Engineer: The target is a Streptomyces dehydrogenase, possibly just one domain of it: MADWNTSDIPDQRGRVVVVTGANSGLGYVTARELARKGARVVLACRSEARGAEAGDRLAAELPGAEVELGRLDLGTSAP

The starting design is an antibody Fv: VH: DVQLQESGPGLVKPSQSLSLTCSVTGYSITKGGLWSWIRQFPGNKLEWMGYISGNGDTYFNPSLKSRFSITRDTSKNQFFLKLNSVTTEDTATYYCTRYGAFSRGKAFWGQGTSVTVSS VL: DIQLTQTTSSLSASLGDRVTISCRASQDVSIFLNWYQQKPDGTVKLLIYYTSRLASGVPSRFTASGSGRDYSLAISNLEQEDIATYFCQQSLNGRLTFGGGTKLEIK

How does it sit?

Analyst: Every structure and binding outcome here is computed, not measured. Numbering is sequential along each chain; binder residues are labelled heavy or light, and the rest are the target's.

The Fv surrounds a target loop, with heavy Y99, light S91 and light L96 against P63. Light Y49, light Y50 and the heavy G105 backbone hydrogen-bond to E66. Heavy L34 rests on the adjoining helix at A59 and A60, while heavy R104 forms a salt bridge with E68 but lies near the positive R40. This design is our first reference.

Engineer: Should I worry about binding with heavy Y99F + A101L?

Analyst: Yes, it is predicted to worsen. Heavy Y99, against P63, loses its hydroxyl, and heavy A101 grows where it grazes A59, A65 and V67. No reliable pose emerges to show which matters.

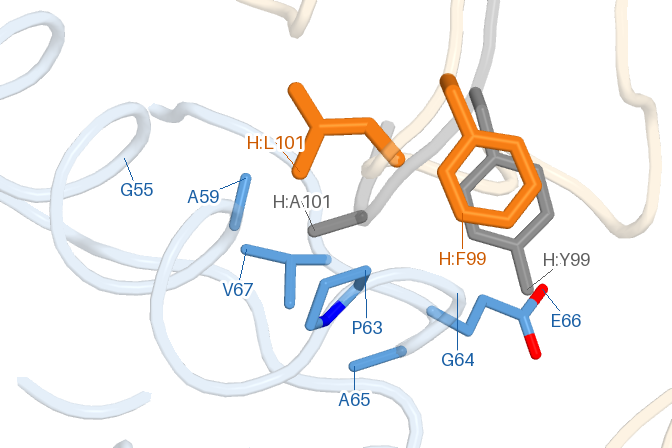
Heavy Y99F + A101L near target A59, P63 and V67, with old side chains gray, new ones orange and target residues blue. Throughout, dashed lines are the polar contacts of just the one model drawn; some don't hold up in repeat predictions, and the text doesn't count them.

Engineer: Would heavy A101L + light R53K be a step backward?

Analyst: Yes, a large one in the prediction. Light R53 only brushes R13 and G14, and lysine keeps its charge. That casts suspicion on the recurring leucine, but the variant's placement is uncertain and neither mutation is isolated.

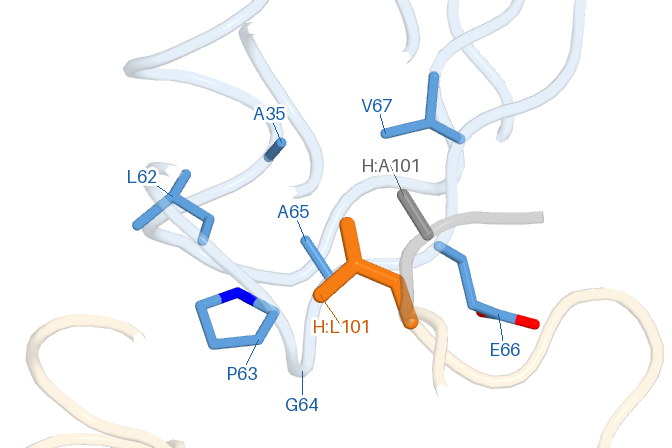
Heavy A101L laid onto the reference pose, near target residues L62 to V67.

Engineer: Can I order heavy A101I + light S52T without losing binding?

Analyst: No, binding is expected to drop. Both add branched side chains at marginal contacts, heavy A101 near V67 and light S52 near R13. Without a dependable pose, the cause stays open.

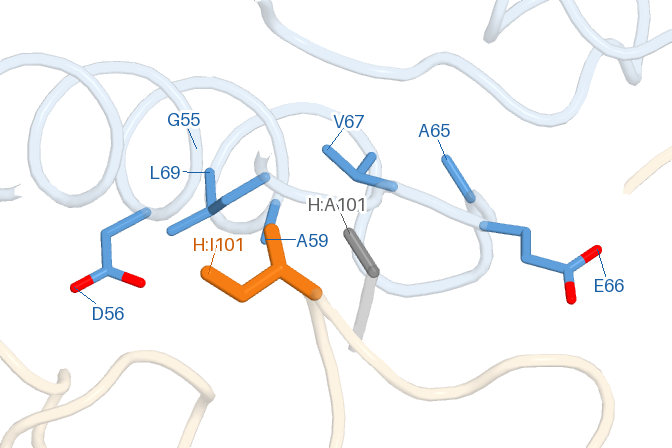
Heavy A101I near target A59, A65 and V67.

Engineer: Briefly, how does heavy G54H + light T51W change binding?

Analyst: It severely erodes predicted binding. The heavy G54 backbone hydrogen-bonds to D56, perhaps in a shape that suits glycine, and tryptophan adds bulk where light T51 skims R13. Either could disturb the fit, but the new contacts are unresolved.

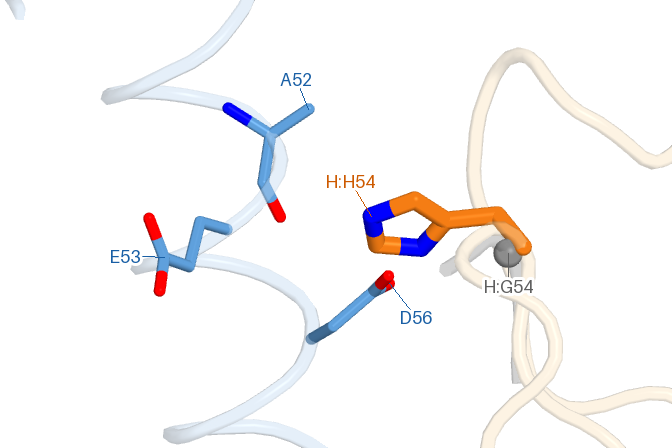
Heavy G54H laid onto the reference pose, beside target A52, E53 and D56.

Engineer: What does heavy N55S + Y99L + A101L + light R95T do?

Analyst: It greatly weakens modelled binding, leaving no trustworthy pose. Removing the ring against P63 or enlarging heavy A101 may be responsible. Heavy N55 only grazes E53 and D56 in the reference, and light R95 has no steady contact.

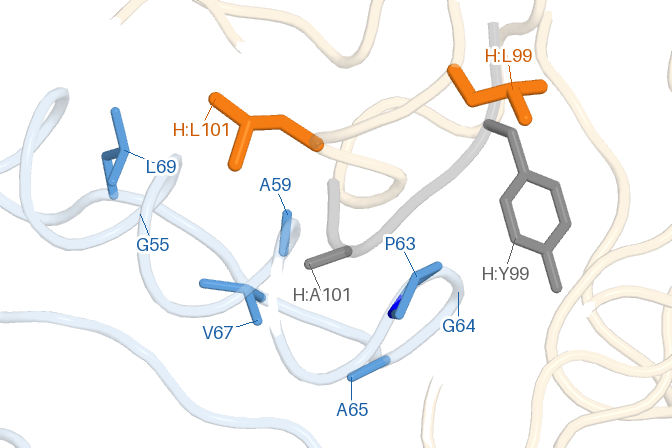
Heavy Y99L + A101L near target A59, P63 and V67.

Engineer: How do you rate heavy S53T + F102L?

Analyst: Neutral, by prediction, so the reference stays. Heavy T53 sits more closely against D56. Heavy L102 meets E66 and bonds backbone to backbone with A65, where phenylalanine only brushes V67. Heavy R104 stops resting on E68, which may offset those gains.

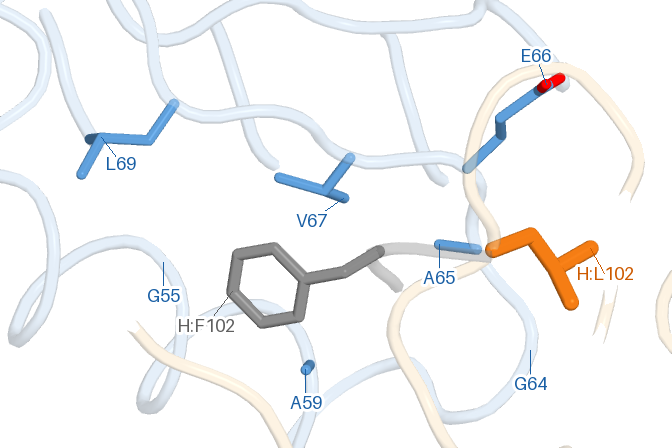
Heavy F102L near target A65, E66 and V67.

Engineer: Should I worry about heavy Y99M + R104V + light F32Y + L96I?

Analyst: Yes, predicted binding worsens, and the pose changes. Heavy M99 and light I96 let go of P63, and heavy V104 cannot keep the E68 salt bridge. The ring at light 32 leaves R36 and A65 for L69, hydrogen-bonding to its backbone. This suggests that the grip on P63 helps orient the binder.

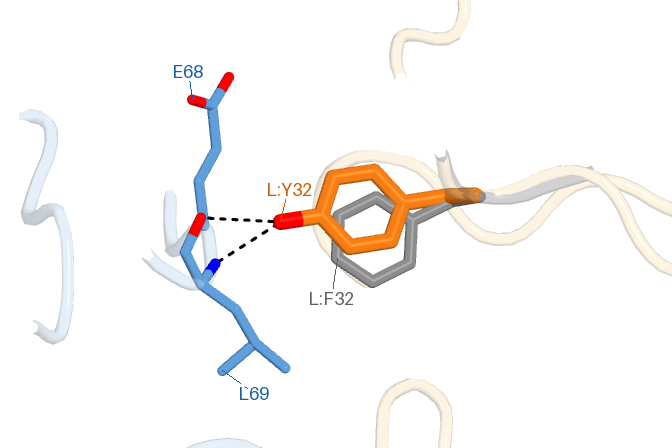
Light F32Y near target E68 and L69, with the old binder laid onto the new pose.

Engineer: Would heavy F102Y + light F32Y set the binder back?

Analyst: Yes, computed binding falls sharply. Each ring gains just a hydroxyl, one near V67 and the other against R36 and A65. Burying a hydroxyl without a partner can be costly, though no firm pose confirms that here.

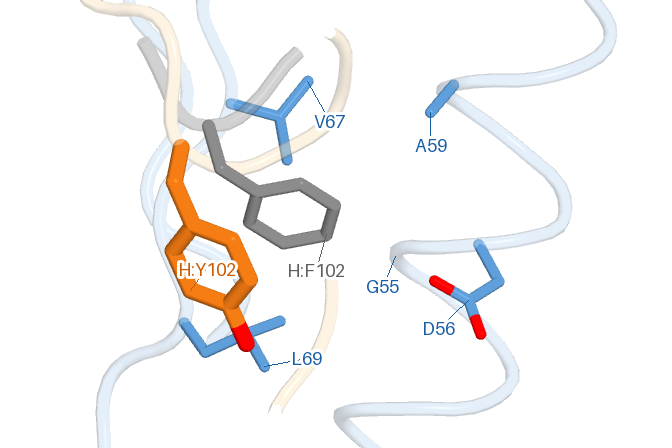
Heavy F102Y laid onto the reference pose, near target A59, V67 and L69.

Engineer: Can I order heavy S53Y + light S91I and keep binding?

Analyst: No, a steep drop is predicted. Small serines beside D56 and P63 give way to much larger residues. Crowding is plausible, but the variant cannot be placed with confidence.

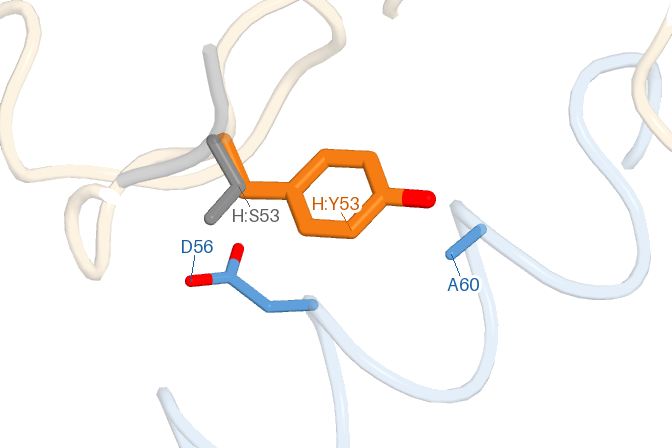
Heavy S53Y laid onto the reference pose, beside target D56 and A60.

Engineer: How does heavy G54T + N55G + G100F + light I31R change binding?

Analyst: It badly erodes predicted binding, and the pose is unresolved. The heavy mutations reshape the loop facing D56 and add a ring near P63 and A65. Light I31 lies against K37, so arginine there might be repelled. This trial cannot separate those effects.

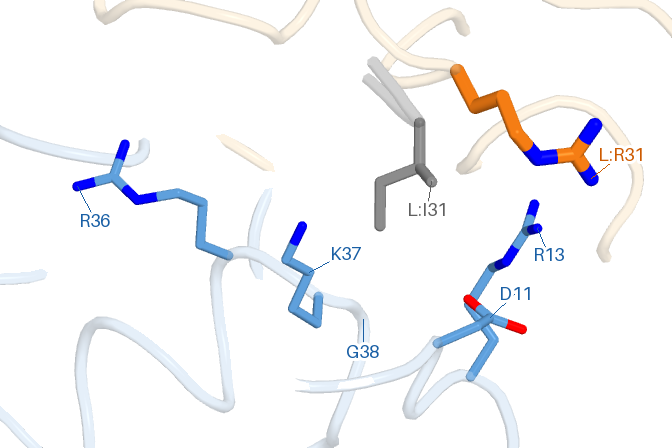
Light I31R laid onto the reference pose, near target R13, R36 and K37.

Engineer: What does heavy S53G + N55G + Y99W + R104P do?

Analyst: It weakens computed binding. Proline removes the charge that pairs with E68, tryptophan enlarges the ring on P63, and the glycines may loosen the loop near D56. No convincing pose distinguishes these possibilities.

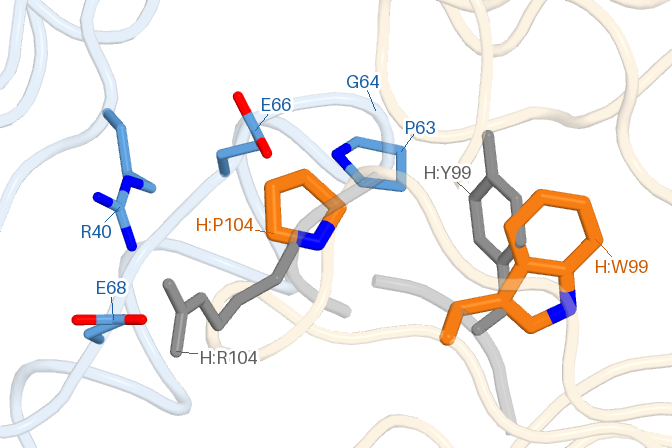
Heavy Y99W + R104P laid onto the reference pose, near target R40, P63 and E68.

Engineer: Rate heavy G32F + light S52N.

Analyst: Beneficial, by prediction, and it becomes the reference. Heavy G32 hardly reaches D56, whereas phenylalanine lies across G55, D56, A59, V67 and L69, a largely nonpolar patch between helix and strand. Heavy S53 also settles against D56, and heavy A101 gains a backbone bond with A65. Light 52 still only brushes R13, so the ring is the likelier contributor, though it is not tried alone.

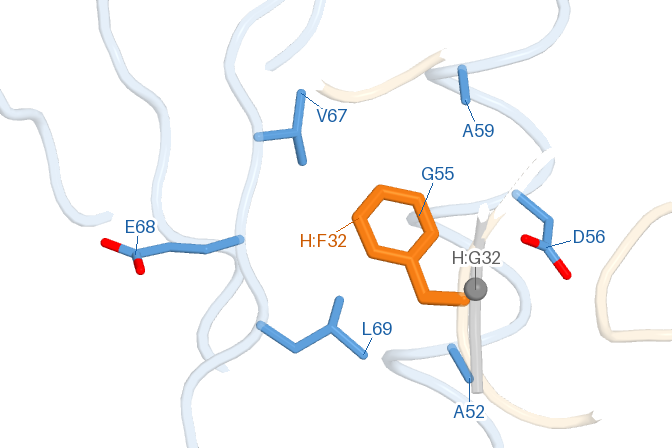
Heavy G32F among target G55, D56, A59, V67 and L69.

Engineer: Should I worry about heavy G100R + light S91N?

Analyst: Yes, binding is predicted to worsen. Where heavy G100 skims A59 and P63, arginine leans on A59 and bonds to the A65 backbone. Light 91 trades P63 for a backbone bond with G64. However, heavy A101 and heavy F102 lose their backbone bonds to A65, which may outweigh the additions.

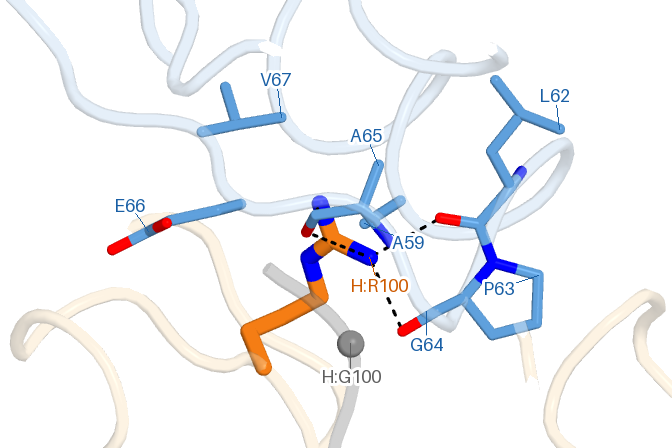
Heavy G100R near target A59, P63 and A65.

Engineer: Would heavy D57Y + A101I + S103G + light G94N be a step backward?

Analyst: No, it is a predicted step forward and the new reference. Heavy 101 moves its backbone bond from A65 to V67 and rests against E66, while heavy G103 edges toward the target. Light 94, previously just grazing P63, bonds to the A60 backbone, and light S91 gains a backbone bond with G64. Heavy 57 has no steady contact either way, and heavy R104 loses its salt bridge.

Heavy A101I also appears in an earlier losing trial, so its value may depend on its companions. Perhaps the nearby glycine helps the loop align with the target strand.

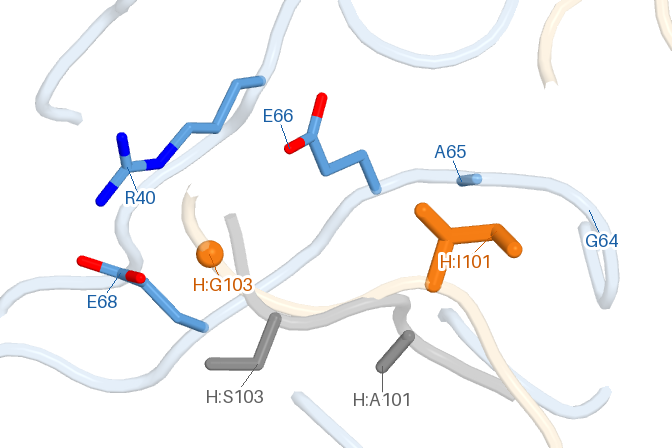
Heavy A101I + S103G near target R40, E66 and E68, with the old binder laid onto the new pose.

Engineer: Can I order heavy R104G + light S91A without losing binding?

Analyst: Yes, binding is expected to improve, and this becomes the reference. Heavy R104 sits near R40 with no salt bridge left to compensate, so glycine plausibly relieves repulsion while keeping the backbone bond to E66. Light A91 retains the G64 bond and adds a nonpolar contact with P63. Heavy G103 now pairs with the V67 backbone and light F32 reaches L62, although heavy G54 loses its D56 bond.

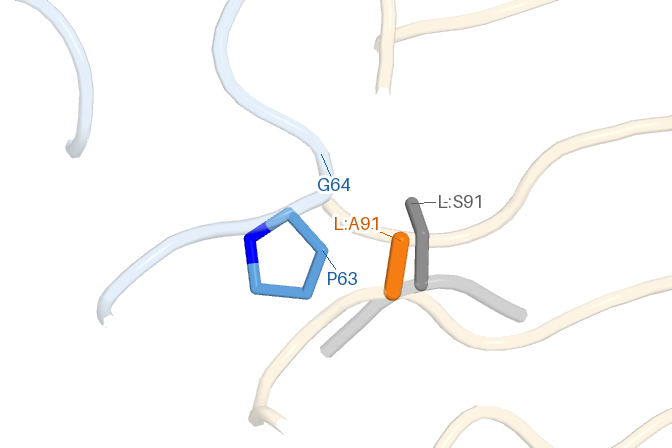
Light S91A beside target P63 and G64.

Engineer: How does light Y50W + L92I change binding?

Analyst: It sharply erodes modelled binding. Light Y50 hydrogen-bonds to the backbones of A35, A39 and E66. Tryptophan loses those bonds and the contact with G38, gaining a bond to G64 instead, which suggests tyrosine's size and hydroxyl suit this site. Light 92 stays marginal near L62, and elsewhere heavy K31 loses a salt bridge with E48.

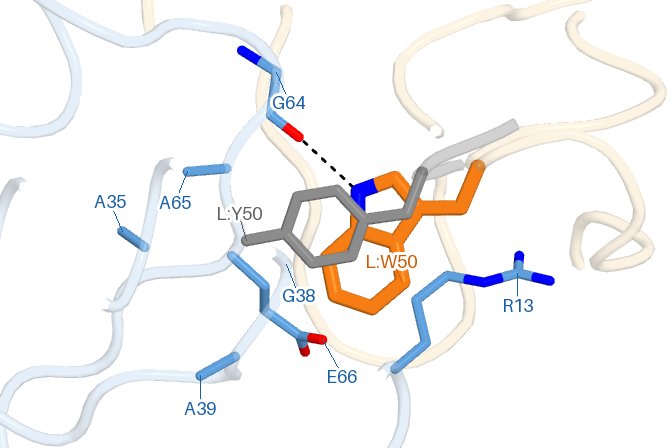
Light Y50W among target R13, A35, A39, G64 and E66.

Engineer: What does heavy F32N + G103S + G104K + light R53Y do?

Analyst: It greatly weakens predicted binding. The ring spanning helix and strand disappears, the glycines bonded to V67 and E66 gain side chains, and positive charge returns near R40. Light R53, which lies against R13, changes too. With no credible pose, any of these could contribute.

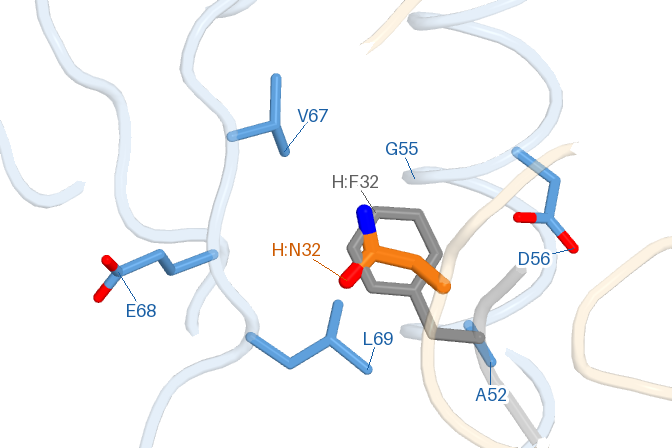
Heavy F32N near target A52, D56, V67 and L69.

Engineer: Rate heavy F32L + I101V.

Analyst: Very harmful, by prediction. Heavy L32 keeps G55, V67 and L69 and adds E68, but gives up A52 and D56. Heavy V101 keeps its V67 bond but no longer reaches G64. Heavy G103 also loses its bond to V67. Staying hydrophobic seems insufficient when both side chains shrink.

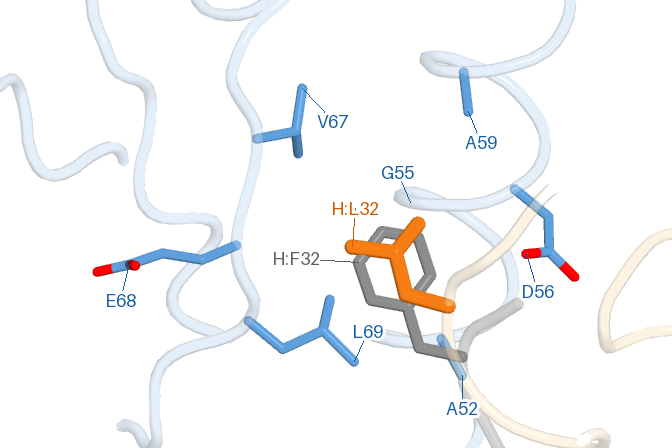
Heavy F32L near target A52, G55, D56, V67 and L69.

Engineer: Which design comes out best overall?

Analyst: The one carrying heavy G32F + D57Y + A101I + S103G + R104G and light S52N + S91A + G94N. It has a confidently modelled interface and is predicted to bind far better than the start: VH: DVQLQESGPGLVKPSQSLSLTCSVTGYSITKFGLWSWIRQFPGNKLEWMGYISGNGYTYFNPSLKSRFSITRDTSKNQFFLKLNSVTTEDTATYYCTRYGIFGGGKAFWGQGTSVTVSS VL: DIQLTQTTSSLSASLGDRVTISCRASQDVSIFLNWYQQKPDGTVKLLIYYTNRLASGVPSRFTASGSGRDYSLAISNLEQEDIATYFCQQALNNRLTFGGGTKLEIK

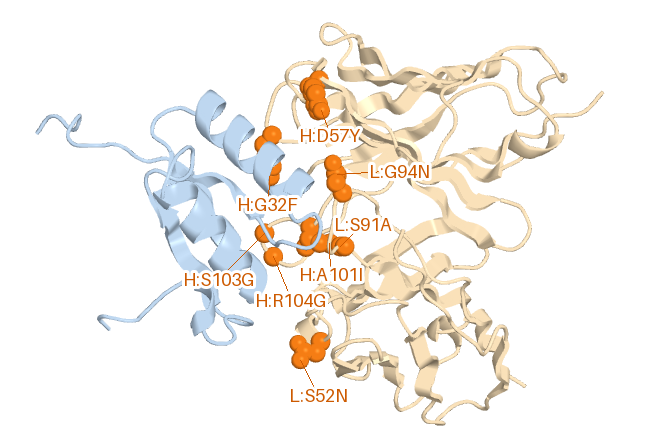
The whole final complex, with the target pale blue, the binder pale orange and side chains that differ from the start as orange spheres.

Engineer: So what does this target want from a binder?

Analyst: The predictions favor phenylalanine at heavy 32, spanning the target helix and V67 and L69, and tyrosine at light 50, bonding to target backbone. Along E66 and V67 they favor backbone hydrogen bonds, with isoleucine at heavy 101 and glycines at heavy 103 to 105. P63 is best enclosed by aromatic heavy Y99, small light A91 and aliphatic light L96, while light Y49 bonds to E66 and heavy K31 pairs with E48.

They disfavor shrinking heavy 32 and 101 together, replacing heavy Y99 or light Y50, and adding bulk at heavy 54, heavy 100 or light 91. Leucine at heavy 101, tyrosine at light 32 and unpaired positive charge near K37 or R40 also look best avoided. Every trial combines mutations, so each single-position preference remains an inference.